# Mutating an antibody Fv against an SRPBCC domain-containing protein

The target was an SRPBCC domain-containing protein from Candidatus Bathyarchaeota archaeon, whose residues appear without a prefix: MTTMEFKLTLNAPIETVWHTWTDSKDITNWFSPEAYIDPRMGGPYELYFDPSNHDHQSTKGCKITEIKPRTSLGFQWRGPDMFNETMNDPAPITFVHITFEVDSEKTHITVHHGGWGKGEKWEEAKAWHIRAWEGVLAGLEKYLG

The starting Fv had heavy (H:) and light (L:) chains, each numbered sequentially: VH: EVQLVQSGAEVKKPGASVKVSCKASGYVSKLDLFYWVRQAPGQGLEWIGEIITVLTVSNFNEKFKSRATLTVDTSTSTAYLELSSLRSEDTAVYYCARLPDFYYWGQGTLVTVSS VL: DIQMTQSPSSLSASVGDRVTITCKASQNIEYFHAWFQQKPGKAPKGLIRSAPTLESGVPSRFSGSGSGTDFTLTISSLQPEDFATYYCQQLLRMPTTFGQGTKVEIK

Every structure and every shift in binding came from computation, not experiment.

1. The first variant changed L:phenylalanine 32 to tyrosine, in CDR-L1, where the ring lay against the target's Lys126, Ala127 and Ile130. The mutation was predicted to be neutral, so the starting design remained the current lead. Tyrosine kept only the Ala127 contact, suggesting some slack in how this ring had to sit.

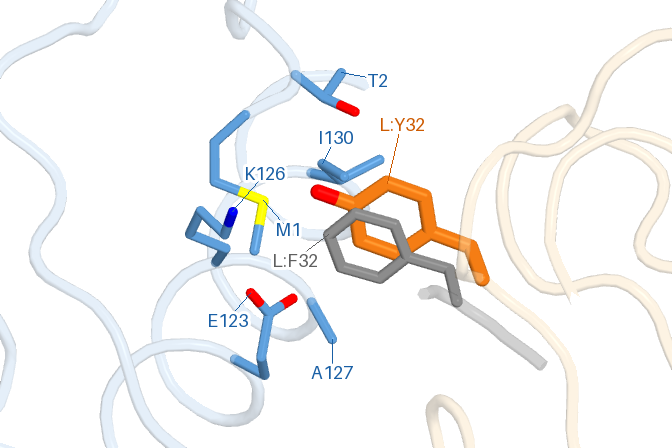
L:phenylalanine 32 to tyrosine beside Lys126, Ala127 and Ile130, with the old side chain gray, the new one orange and target residues blue. In every panel, a dashed line is a polar contact in that particular model; the description keeps to bonds found in a majority of the models.

2. Next came L:methionine 94 to tyrosine, at a CDR-L3 position resting on Glu134. The calculation strongly disfavored it, and it was dropped. The variant could not be placed reliably on the target; perhaps a rigid ring fitted poorly where a flexible chain had been.

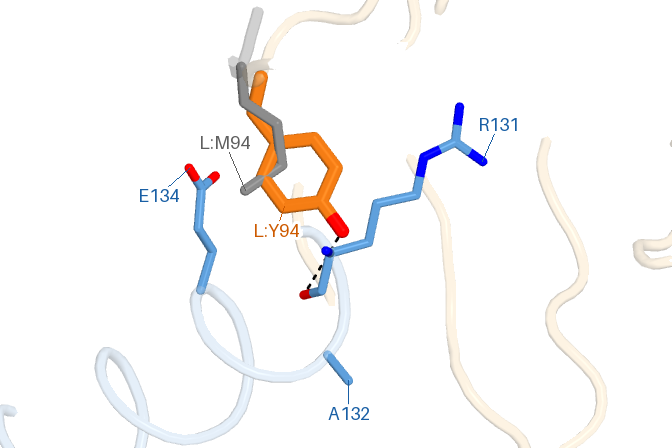
L:methionine 94 to tyrosine, with Arg131, Ala132 and Glu134.

3. This variant paired H:isoleucine 52 to methionine with L:threonine 96 to glutamine. The CDR-H2 isoleucine sat against Trp128, Arg131 and Ala132, while the CDR-L3 threonine grazed Arg131. The pair underperformed in silico and was discarded. Both positions kept their partners, but H:Leu31 lost its packing against Trp128, H:Leu55 picked up that residue, and H:Val54 reached Gln57. That rearrangement may have been costly, though neither mutation could be singled out.

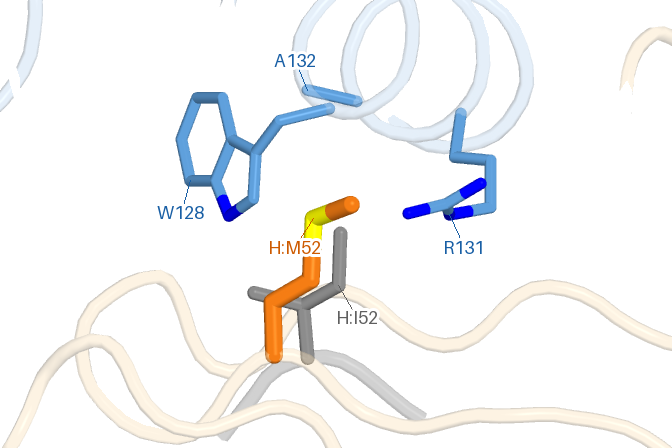
H:isoleucine 52 to methionine, with Trp128, Arg131 and Ala132.

4. In CDR-H2, H:asparagine 59 to aspartate replaced a residue that hydrogen-bonded to the backbone of Arg131 and Gly135. The predicted effect was negative, so asparagine stayed. The new geometry was uncertain, but chemistry offered a likely reason: aspartate cannot donate hydrogen bonds to backbone carbonyls as an amide can.

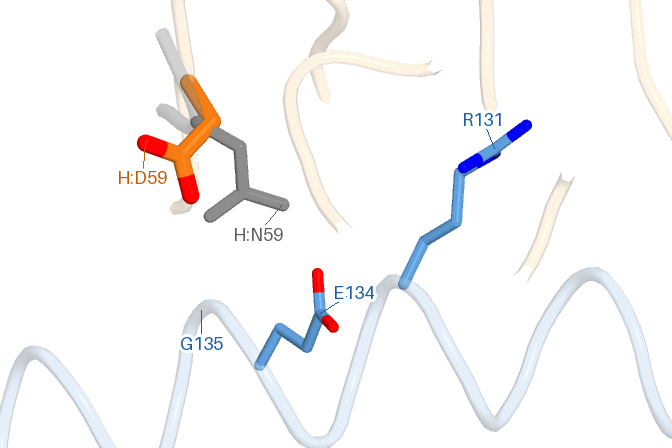
H:asparagine 59 to aspartate, with Arg131, Glu134 and Gly135.

5. H:leucine 33 to lysine arrived together with L:threonine 96 to glutamine. The CDR-H1 leucine leaned on Arg131, which the threonine only brushed. The result was a large predicted loss, and neither was kept. No dependable binding mode emerged. Lysine beside arginine might have caused repulsion, although it was never tested alone.

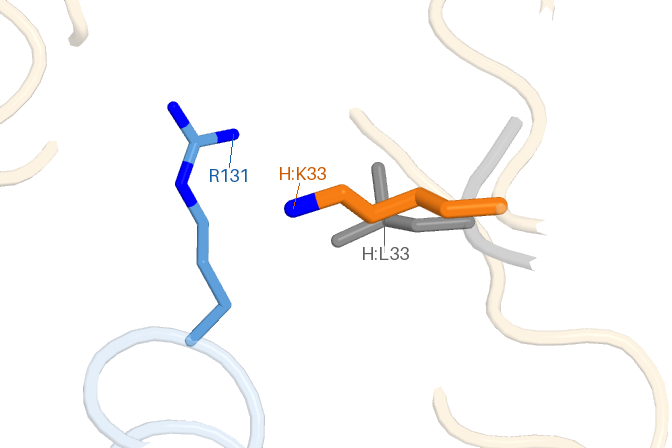
H:leucine 33 to lysine beside Arg131, laid onto the earlier design's pose.

6. Then came H:leucine 55 to tryptophan, at a CDR-H2 site nestled among Phe49, Ala132 and Val136. The calculation was indifferent, and leucine remained. Tryptophan retained those partners, added Phe31 and Trp128, and hydrogen-bonded to the Phe31 backbone, while H:Leu99 settled against Arg131. Leucine had perhaps already covered this hydrophobic patch adequately.

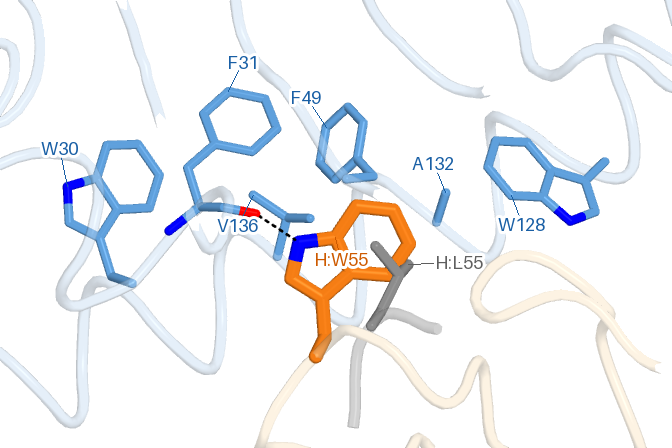
H:leucine 55 to tryptophan, with Phe31, Phe49, Trp128, Ala132 and Val136.

7. The next variant combined H:isoleucine 52 to phenylalanine with L:methionine 94 to phenylalanine. The isoleucine contacted Trp128, Arg131 and Ala132, and the methionine Glu134. The combination was predicted to be deleterious and was set aside. Neither ring could be located with confidence. Stiff, bulky groups may have crowded the target's helix at either site.

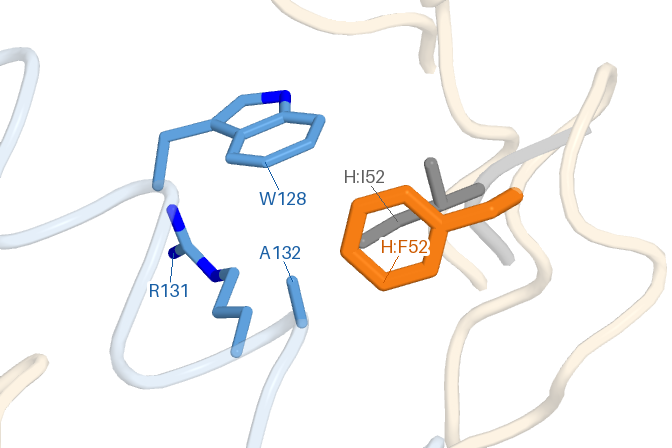
H:isoleucine 52 to phenylalanine, with Trp128, Arg131 and Ala132.

8. H:valine 57 to glycine removed a CDR-H2 side chain that lay against Gly135. This brought a large predicted gain, and the variant became the current lead. Glycine itself only skimmed Gly135 and Gly139. Its neighbors did more: H:Thr56 gained a hydrogen bond to the Trp30 backbone, and H:Asn59 packed against Glu134. Farther away, L:Arg49 lost its salt bridge to Glu120. Less bulk, or greater backbone freedom, probably let the loop settle more closely.

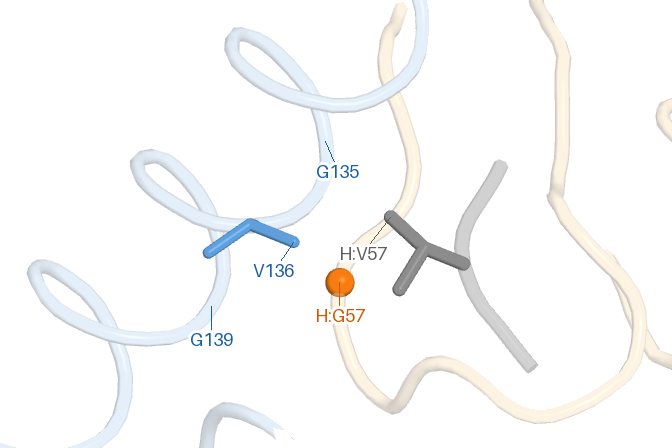
H:valine 57 to glycine, with Gly135, Val136 and Gly139.

9. On that background, H:leucine 99 to tyrosine altered a CDR-H3 residue that scarcely reached Arg131. The predicted effect was neutral, and the current lead stood. The ring made contact with Ala127 and Trp128, but this extra packing apparently offered little net benefit.

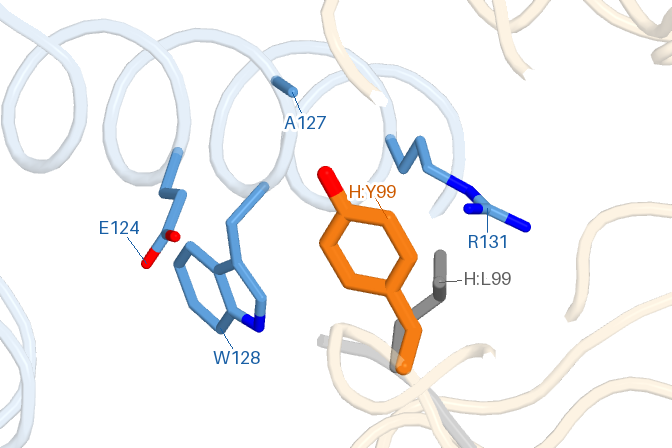
H:leucine 99 to tyrosine, with Glu124, Ala127, Trp128 and Arg131.

10. H:isoleucine 52 to glutamate was coupled with H:serine 58 to asparagine. In the current lead, the isoleucine rested on Trp128 and Ala132, and the serine lightly touched Gly135 and Ala138. The variant underperformed badly in silico and was dropped. Its placement was unresolved. Burying a charge against nonpolar residues was a plausible cause, though the asparagine could have contributed.

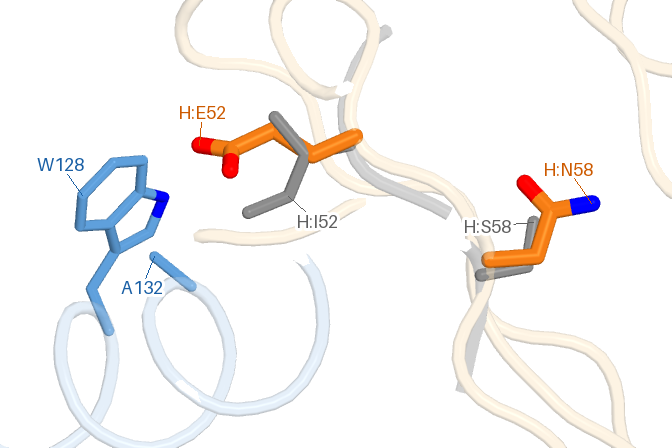
H:isoleucine 52 to glutamate and H:serine 58 to asparagine, laid onto the earlier design's pose, with Trp128 and Ala132.

11. In CDR-H1, H:serine 29 to asparagine accompanied H:leucine 31 to isoleucine. The serine grazed Gln57; the leucine contacted Phe49, Gln57, Pro80 and Trp128, and its backbone hydrogen-bonded to Trp128. Predicted to be neutral, the pair was not adopted. Asparagine stayed peripheral, while isoleucine met Met82 and Trp128 without the hydrogen bond. This patch seemed to accept more than one hydrophobic arrangement.

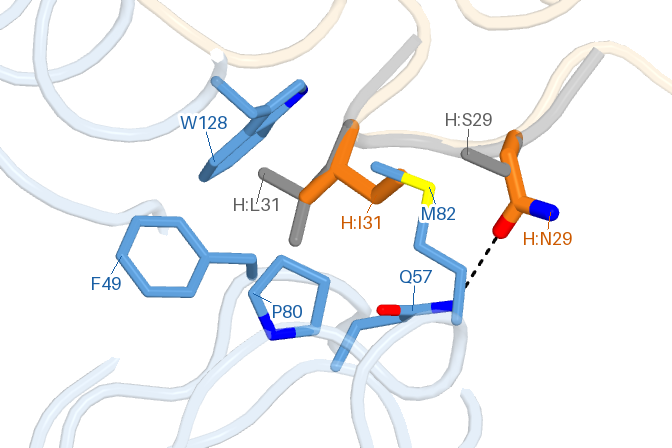
H:leucine 31 to isoleucine and H:serine 29 to asparagine, with Phe49, Gln57, Pro80, Met82 and Trp128.

12. Next were H:threonine 56 to glutamine and L:threonine 53 to serine. The former threonine hydrogen-bonded to the Trp30 backbone; the latter, in CDR-L2, touched Glu120. The calculation disfavored this variant, so both threonines stayed. Serine preserved its contact, whereas glutamine hardly reached Trp30, making the lost hydrogen bond the likelier cause.

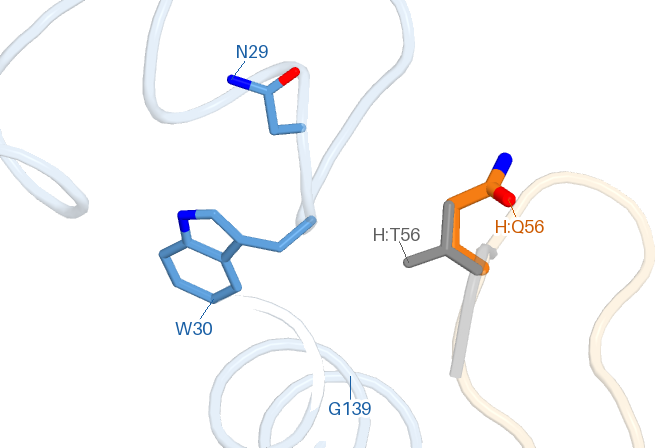
H:threonine 56 to glutamine, with Asn29, Trp30 and Gly139.

13. H:glutamate 50 to aspartate shortened a CDR-H2 residue that lay along Arg131 and formed a salt bridge with it. The variant roughly matched the current lead in silico and did not replace it. Aspartate made only marginal contact with Arg131, so the bridge may have mattered less than it appeared to.

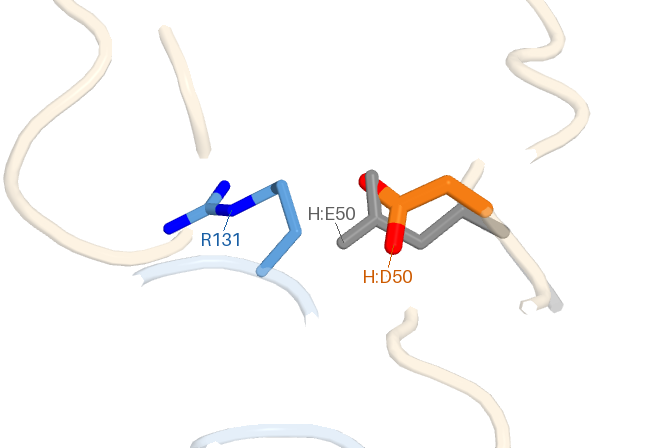
H:glutamate 50 to aspartate, with Arg131.

14. H:glutamate 50 to aspartate then returned alongside H:lysine 30 to phenylalanine. The glutamate paired with Arg131, and the CDR-H1 lysine lay against Phe49 and Asp50. There was no appreciable predicted change, and neither was retained. Phenylalanine contacted Asp50 and Pro51, perhaps an even trade. This time the aspartate did form the salt bridge, a caution against trusting any single modelled contact.

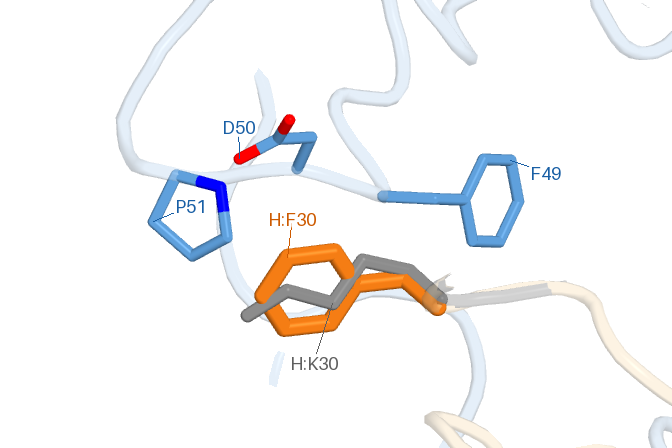
H:lysine 30 to phenylalanine, with Phe49, Asp50 and Pro51.

15. H:threonine 56 to glutamate changed the residue bonded to the Trp30 backbone, now on its own. A predicted loss followed, and threonine was kept. Glutamate merely brushed Asn29. As with glutamine, the longer side chain seemed unable to reproduce the short reach of threonine's hydroxyl.

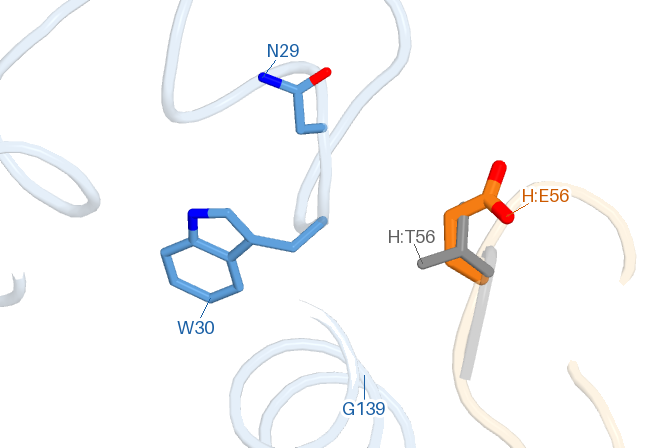
H:threonine 56 to glutamate, with Asn29, Trp30 and Gly139.

16. Another variant joined H:leucine 33 to arginine with H:glycine 57 to lysine. The leucine pressed against Arg131, and the glycine skirted Gly135 and Gly139. The predicted effect was strongly negative, leaving the current lead unchanged. Without a trustworthy structure, the possible explanations included charge repulsion from Arg131 and renewed bulk where removing valine had helped.

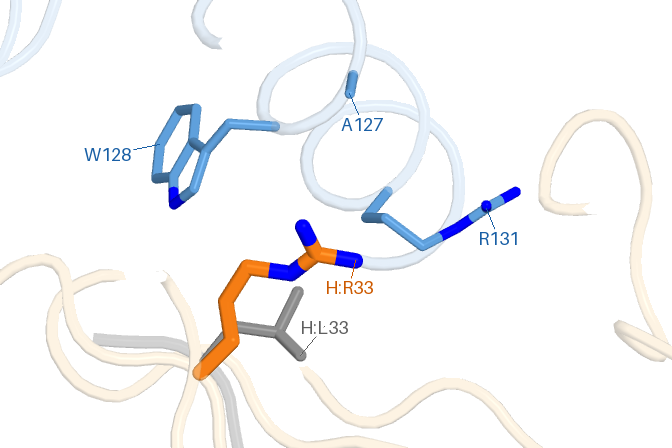
H:leucine 33 to arginine, laid onto the earlier design's pose, with Ala127, Trp128 and Arg131.

17. H:leucine 99 to tyrosine reappeared with L:tyrosine 31 to lysine, in CDR-L1. The old residues made glancing contact with Arg131 and Glu123, respectively. The calculation favored this variant, which became the current lead. H:Tyr99 again met Ala127 and Trp128, L:Lys31 scarcely reached Glu123, and H:Leu31 lost its backbone hydrogen bond to Trp128. Since H:Tyr99 alone had been neutral, the light-chain mutation appeared to matter, by itself or in combination. Attraction between lysine and Glu123 was conceivable, but the contacts did not explain the gain.

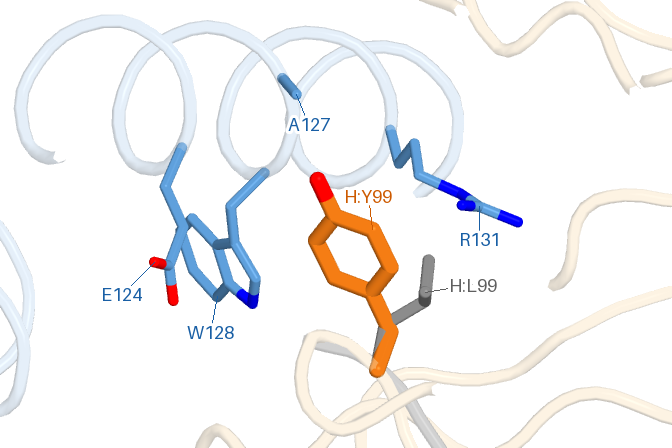
H:leucine 99 to tyrosine, with Glu124, Ala127, Trp128 and Arg131.

The best design overall thus carried H:Gly57, H:Tyr99 and L:Lys31. It far outperformed the start in silico, and its interface was modelled with moderate confidence. Its sequence was: VH: EVQLVQSGAEVKKPGASVKVSCKASGYVSKLDLFYWVRQAPGQGLEWIGEIITVLTGSNFNEKFKSRATLTVDTSTSTAYLELSSLRSEDTAVYYCARYPDFYYWGQGTLVTVSS VL: DIQMTQSPSSLSASVGDRVTITCKASQNIEKFHAWFQQKPGKAPKGLIRSAPTLESGVPSRFSGSGSGTDFTLTISSLQPEDFATYYCQQLLRMPTTFGQGTKVEIK

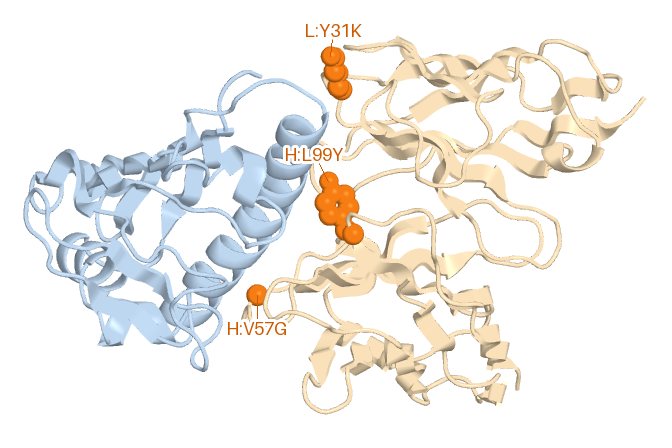
The final complex, with the target pale blue, the binder pale orange and side chains differing from the start as orange spheres.

So what did the predictions favor against this target? Much of the modelled interface rested on hydrophobic side chains: H:Leu31, H:Ile52, H:Val54 and H:Leu55 covered the patch formed by Phe49, Trp128, Ala132 and Val136. Aromatic rings at H:Tyr99 and L:Phe32 flanked Ala127. Arg131 was met by nonpolar H:Leu33 and an acid at H:50, where either length served, while L:Arg49 paired with Glu124.

The clearest preferences were glycine at H:57, short hydrogen-bonding residues at H:Thr56 and H:Asn59 to reach the target's backbone, and flexible methionine at L:94. Lysine at L:31 was favored in the company of H:Tyr99.

The predictions argued against long side chains at H:56, aspartate at H:59 and aromatic rings at L:94. Less certainly, because those mutations came in pairs, they also argued against positive charge at H:33 and against replacing H:Ile52. Adding contacts with a larger ring was not enough by itself; the largest predicted gain came from taking a side chain away.